Nanobody replacements against PdtaR

The target was the bacterial putative transcriptional regulatory protein PdtaR: MKRILLVEDDKHLQFLIREELVDEGYEVVIAGDGIEAMSLLQAEDARNPDLIILDIRMPRMDGFETMGHILKSRVDSPIIIHSAFSGYKNHPLTMAADAYVVKSHDFTRLKATVSELLGAKDSVYPALVAQAV

The starting nanobody, numbered sequentially along its chain, was: QVQLVESGGGLVQAGGSLRLSCAASGILSDMKILAWYRQDPGKQRALVARIRPAGRTNYDDSVKGRFTISRDNAKNTVHLQMNSLKPEDTAVYYCNAFNIDLRDDYWGQGTQVTVSS

Every structure and outcome here came from computational prediction, and binding was never measured.

Step 1. Phe98→Leu was predicted to be harmless, though no improvement, and the starting design was kept. In the binder's CDR3, phenylalanine had rested against target Pro92 and Leu93. The smaller leucine reached only Pro92, suggesting that an aromatic ring was not essential here.

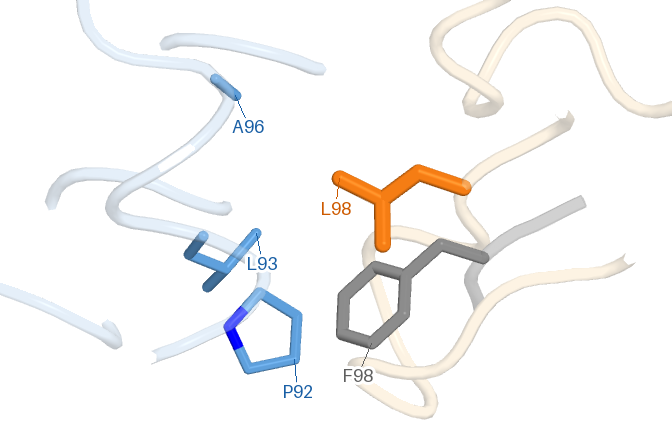
Phe98→Leu beside target Pro92, Leu93 and Ala96, with the old side chain gray, the new one orange and target residues blue. Dashes in these pictures mark polar contacts in a single prediction; a bond that most other predictions lack is treated as absent in the text.

Step 2. Arg52→Asn was predicted to destabilize the complex severely and was dropped. This CDR2 arginine had lain against target Leu71, formed a salt bridge with Asp76 and hydrogen-bonded to the backbone of Asp76 and Ser77. The variant could not be placed reliably, probably because asparagine has neither the reach nor the charge for that network.

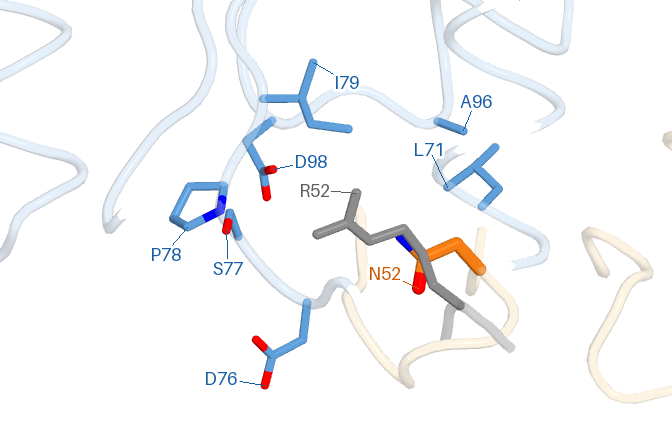
Arg52→Asn with target Leu71, Asp76, Ser77 and Asp98.

Step 3. Ala54→Val + Phe98→Met underperformed in silico, and neither replacement was kept. Methionine preserved the contacts with target Pro92 and Leu93, while valine in CDR2 touched target Arg74 in addition to Asp76. The binder shifted, and its Arg52 and Arg56 lost backbone hydrogen bonds to target Asp76. Crowding by valine was plausible, but this pair could not separate the two effects.

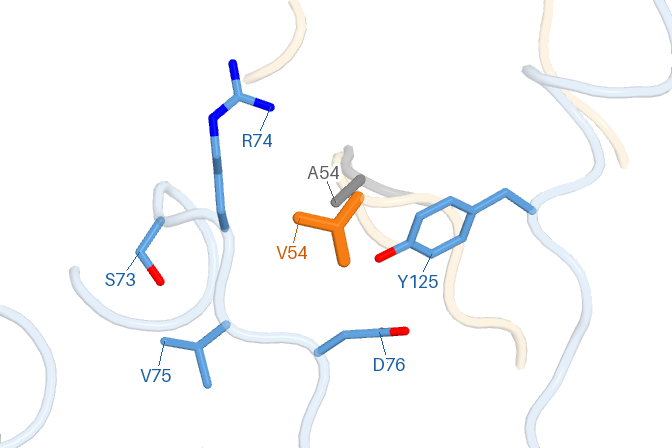
Ala54→Val near target Arg74 and Asp76, with the old binder laid onto the new pose.

Step 4. Pro53→Val was computed to be unfavorable, so proline stayed. This CDR2 position traded its contact with target Leu71 for one with Lys72. Losing a nonpolar partner, or the backbone restraint that proline provides, may have accounted for the cost.

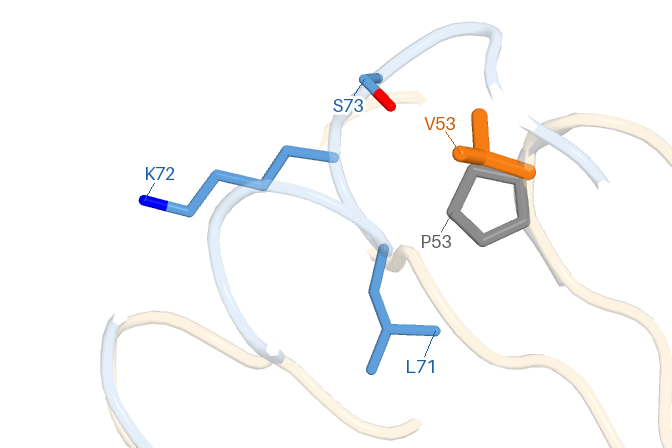
Pro53→Val near target Leu71 and Lys72, with the old binder laid onto the new pose.

Step 5. Asp101→Leu was expected to reduce affinity and was set aside. The CDR3 aspartate had leaned against target Lys72 and formed a salt bridge with it. Leucine cannot pair with a positive charge, which may explain why no dependable binding position emerged.

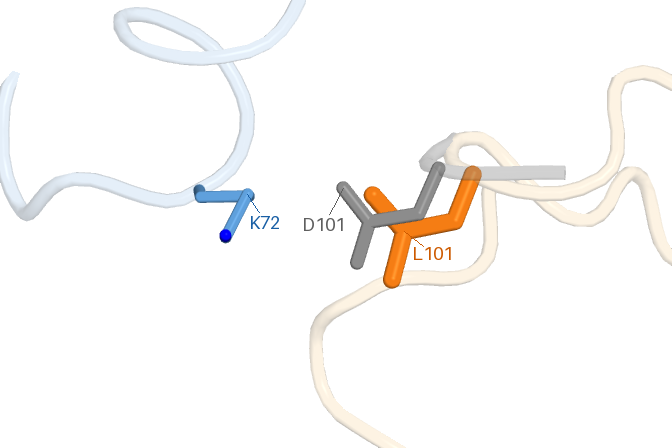
Asp101→Leu beside target Lys72.

Step 6. Arg56→Gln + Asp101→Pro was predicted to be very harmful and went no further. In CDR2, Arg56 had made a backbone hydrogen bond to target Asp76, lain against Pro78 and paired with Asp98. Together, the replacements removed that salt bridge and the one to target Lys72, and the model could not settle on a complex. Either loss could have contributed, as could proline's constraint on CDR3.

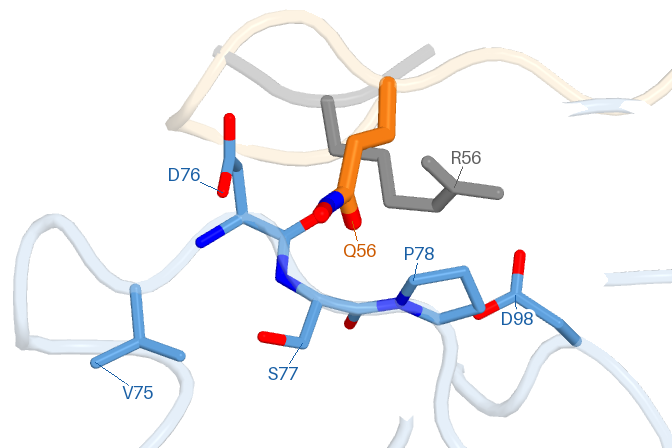
Arg56→Gln with target Asp76, Pro78 and Asp98.

Step 7. Phe98→Tyr + Arg103→Tyr outperformed the starting design in silico and became the best design so far. Tyr98 kept the contacts with target Pro92 and Leu93. Also in CDR3, position 103 exchanged target Phe64 for His91 while holding on to Leu93, a patch that plausibly suited an uncharged ring.

Elsewhere, binder Arg52 gained contact with target Ile79 and moved a backbone hydrogen bond from Asp76 to Ala96, while binder Asn58 lost its hydrogen bond to target Asp98. Neither tyrosine could be credited alone.

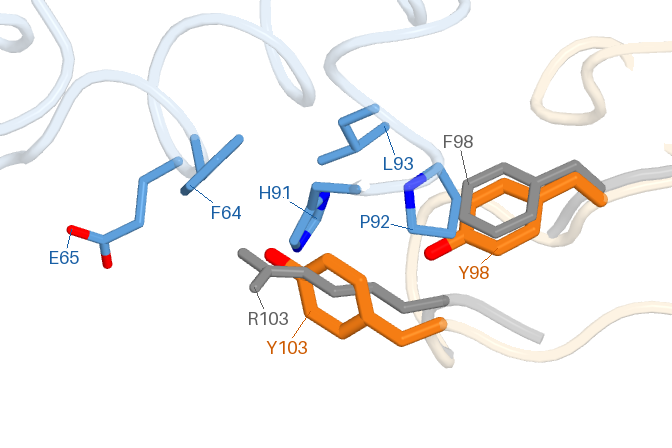
Phe98→Tyr + Arg103→Tyr with target Phe64, His91, Pro92 and Leu93.

Step 8. Asp104→Glu was computed to be unfavorable relative to the double-tyrosine design and was not retained. Neither acid made lasting contact with the target from this CDR3 position, so the effect was presumably indirect. Binder Arg50 lost a hydrogen bond to the backbone of target Ala97. Binder Arg52 gave up target Ile79 and Ala96 and returned to the Asp76 backbone.

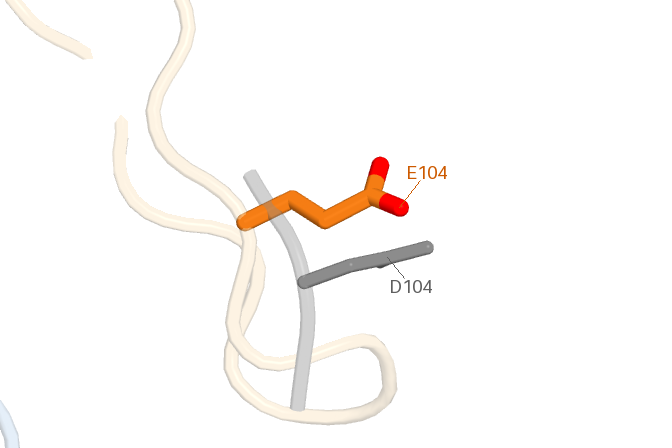
Asp104→Glu, with no target residue close enough to be drawn.

Step 9. Arg52→Gln + Gly55→Ala was predicted to destabilize the complex strongly and was discarded. By now, binder Arg52 formed salt bridges with both target Asp76 and Asp98, whereas Gly55 in CDR2 only grazed Asp76. The variant had no trustworthy placement. Loss of the arginine's charge would fit step 2, although the alanine may also have mattered.

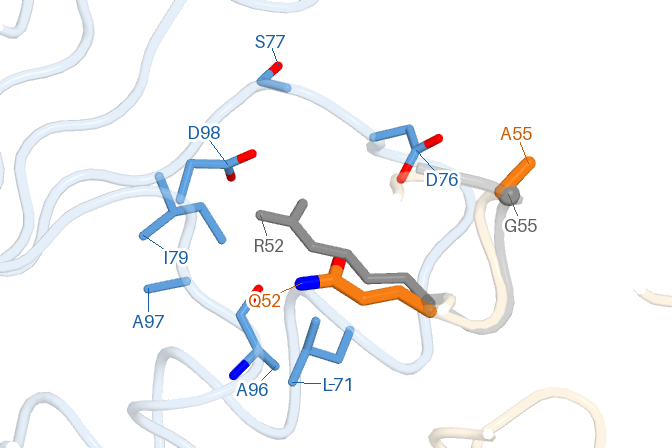
Arg52→Gln + Gly55→Ala near target Asp76, Ser77 and Asp98, with the variant laid onto the earlier pose.

Step 10. Asp30→Ser + Gly55→Ala underperformed badly in silico, leaving the best design so far unchanged. Serine removed a salt bridge from CDR1 to target Arg74, and the binding position became uncertain. Alanine may also have strained CDR2, since glycine allows backbone angles that other residues resist, but it was never tried alone.

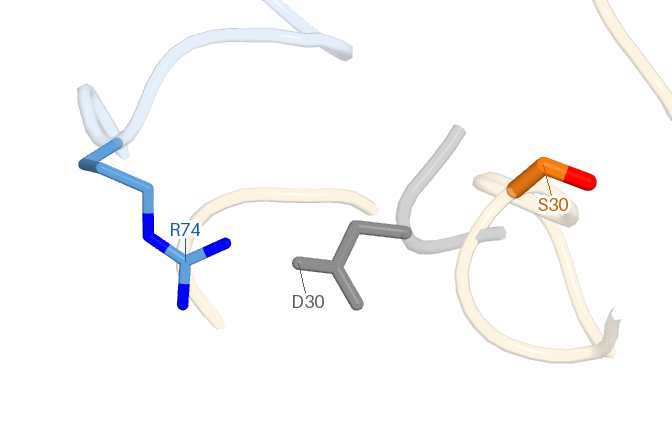
Asp30→Ser near target Arg74, with the variant laid onto the earlier pose.

Step 11. Pro53→Tyr + Thr57→Tyr was expected to reduce affinity sharply and was rejected. Both CDR2 residues had been marginal contacts, Pro53 brushing target Leu71 and Arg74, and Thr57 brushing target Asp98. No convincing complex was found. The rings may not have fitted, or the loop may have depended on proline, as step 4 had suggested.

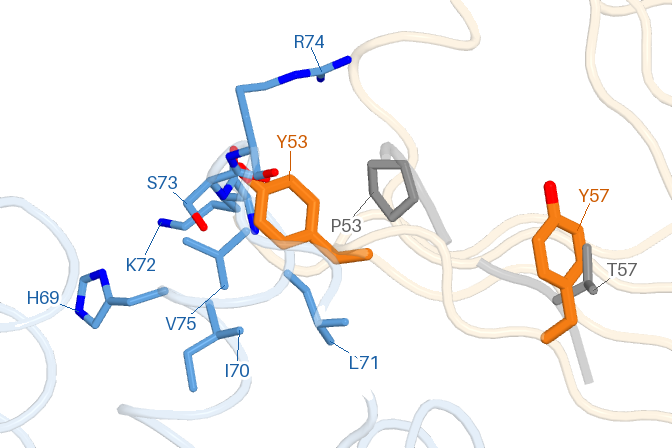
Pro53→Tyr + Thr57→Tyr near target Leu71, Lys72 and Arg74, with the variant laid onto the earlier pose.

Step 12. Ala54→Val, this time alone, was computed to be highly unfavorable, and alanine remained. Valine again added target Arg74 to the Asp76 contact, and the binder again moved. Binder Asn58 regained its hydrogen bond to target Asp98, but Arg52 lost the Asp76 salt bridge and its contacts with Ile79 and Ala96. The branched side chain apparently displaced interactions worth more than those it added.

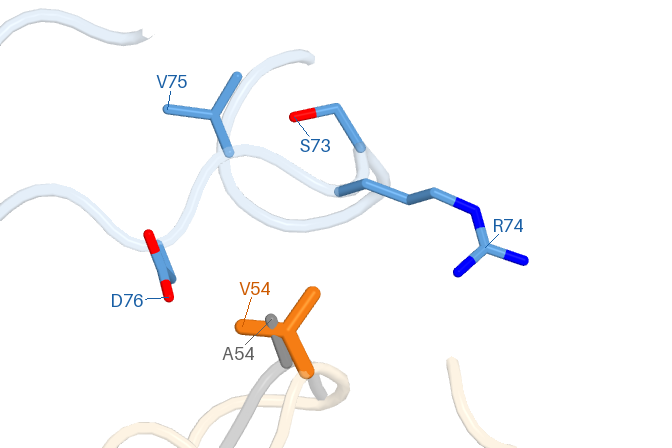
Ala54→Val beside target Arg74 and Asp76.

Step 13. Ile100→Gln was predicted to be very harmful and was not adopted. The CDR3 isoleucine had fitted against Gly68, Leu71 and Lys72 on a target helix, whereas glutamine reached only Gly68. The binder shifted, and Arg52 lost its hydrogen bond to target Ala96, although binder Asn58 and Asp101 each gained a contact. A polar amide probably made a poor match for this largely nonpolar surface.

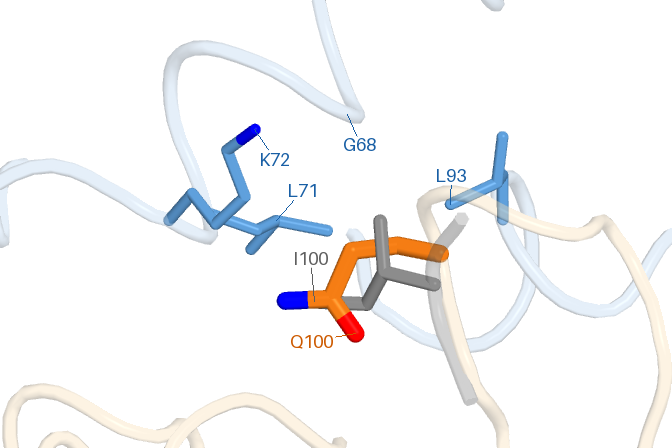
Ile100→Gln with target Gly68, Leu71, Lys72 and Leu93.

Step 14. Leu28→Pro was predicted to stabilize the complex and was carried forward into the best design so far. Neither residue touched the target consistently from this CDR1 position. Binder Tyr98 gained target Met95 and Asp101 settled against Lys72, while Tyr103 lost His91 and Leu93. These mixed changes did not explain the gain, though proline may have stiffened CDR1 in a useful shape.

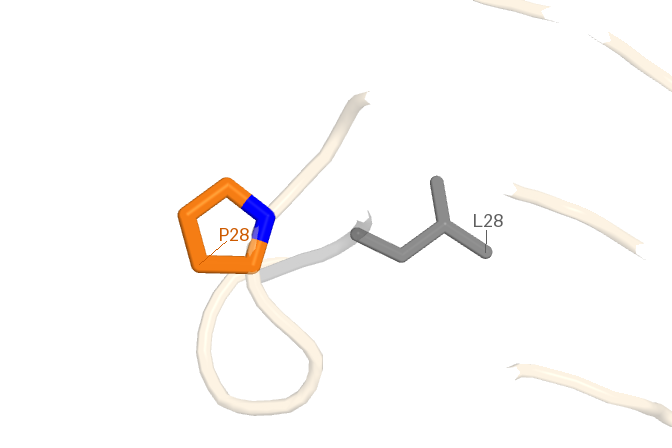
Leu28→Pro, with no target residue close enough to be drawn.

Step 15. Arg50→Gly + Arg52→Lys was expected to reduce affinity greatly, and both arginines stayed. In CDR2, Arg50 had hydrogen-bonded to the backbone of target Met95, Ala96 and Ala97 and formed a salt bridge with Asp98. Glycine removed that side chain entirely, while lysine kept the charge at 52 with fewer hydrogen-bonding options. The variant could not be positioned with confidence, and the pair left open whether lysine alone would have served.

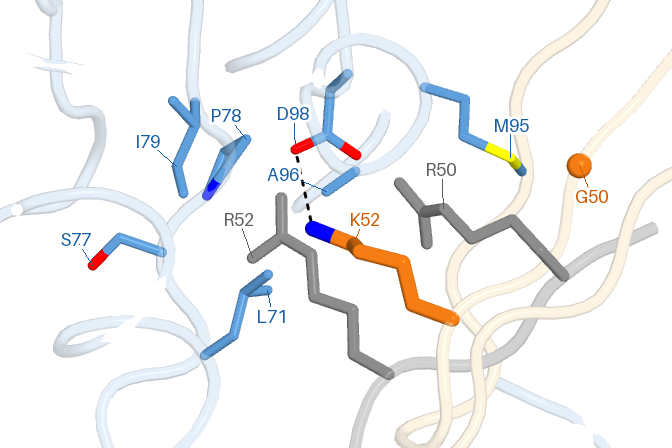
Arg50→Gly + Arg52→Lys with target Ser77, Met95, Ala96 and Asp98.

Step 16. Ile33→Gln underperformed by a wide margin in silico and was dropped. The CDR1 isoleucine had sat against target Met95, and no reliable complex remained without it. As at binder position 100, a polar group seemed ill suited to a nonpolar contact.

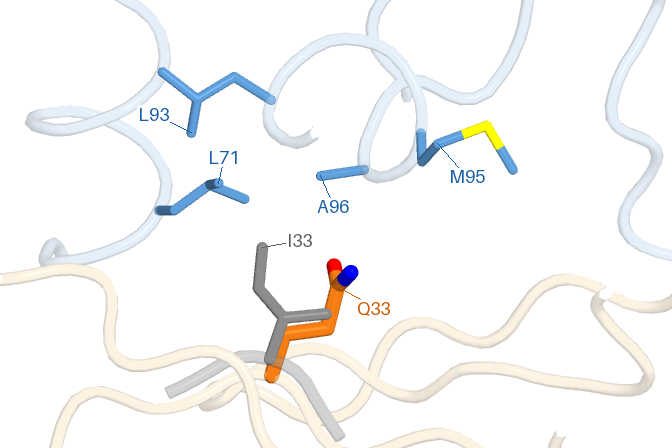
Ile33→Gln with target Leu71, Leu93, Met95 and Ala96.

Step 17. Tyr98→Val was expected to enhance affinity and was kept. Valine retained target Pro92 and Met95 but let go of Leu93, which binder Ile100 picked up. Binder Ile33 regained target Ala96, and Tyr103 regained His91. The compact side chain may have let its neighbors sit closer, although leucine's neutral result in the starting design suggested that shape or context mattered as well as size.

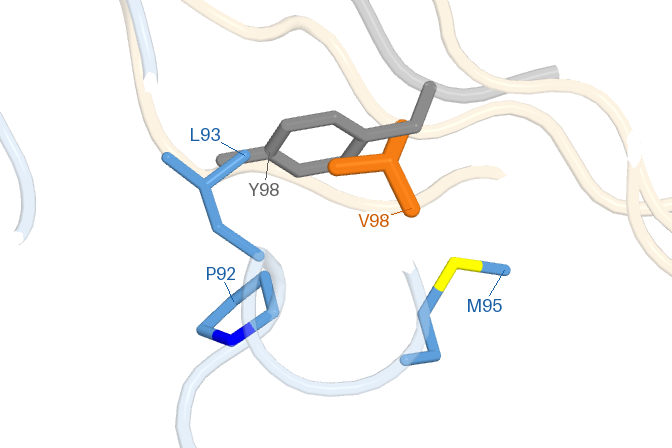
Tyr98→Val with target Pro92, Leu93 and Met95.

The best design overall carried Leu28→Pro + Phe98→Val + Arg103→Tyr. It far outperformed the starting nanobody in silico, and its interface was predicted with confidence.

Its sequence was: QVQLVESGGGLVQAGGSLRLSCAASGIPSDMKILAWYRQDPGKQRALVARIRPAGRTNYDDSVKGRFTISRDNAKNTVHLQMNSLKPEDTAVYYCNAVNIDLYDDYWGQGTQVTVSS

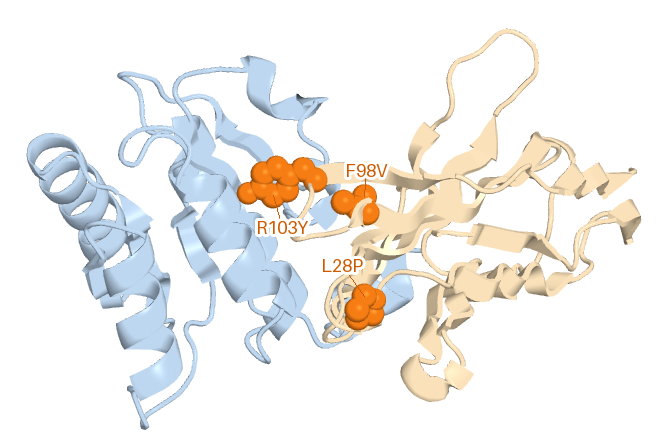
The final complex, with the target pale blue, the binder pale orange and side chains that differ from the start as orange spheres.

Against this target, the predictions favored long, positively charged side chains in CDR2. Binder Arg50, Arg52 and Arg56 all paired with target Asp98, and Arg52 also paired with Asp76. Between them, they hydrogen-bonded to the target backbone at Asp76, Ser77 and Met95 through Ala97. Only Arg52 was replaced on its own, so the evidence for it was the most direct. In CDR3, an acid at position 101 was preferred opposite target Lys72.

The predictions also favored nonpolar packing beside this charged network: binder Ile33 against target Leu71, Met95 and Ala96, and Ile100 against Gly68, Leu71, Lys72 and Leu93. Binder position 98 accepted several side chains, with valine doing best next to target Pro92 and Met95. Tyr103 covered target His91 and Leu93, though its own contribution was not isolated. Away from the interface, binder Pro28 and Asp104 were preferred to the alternatives tried.

The changes to avoid, according to the model, were removing the salt bridges, putting glutamine in place of either isoleucine, and enlarging Ala54 or replacing Pro53 in the CDR2 loop.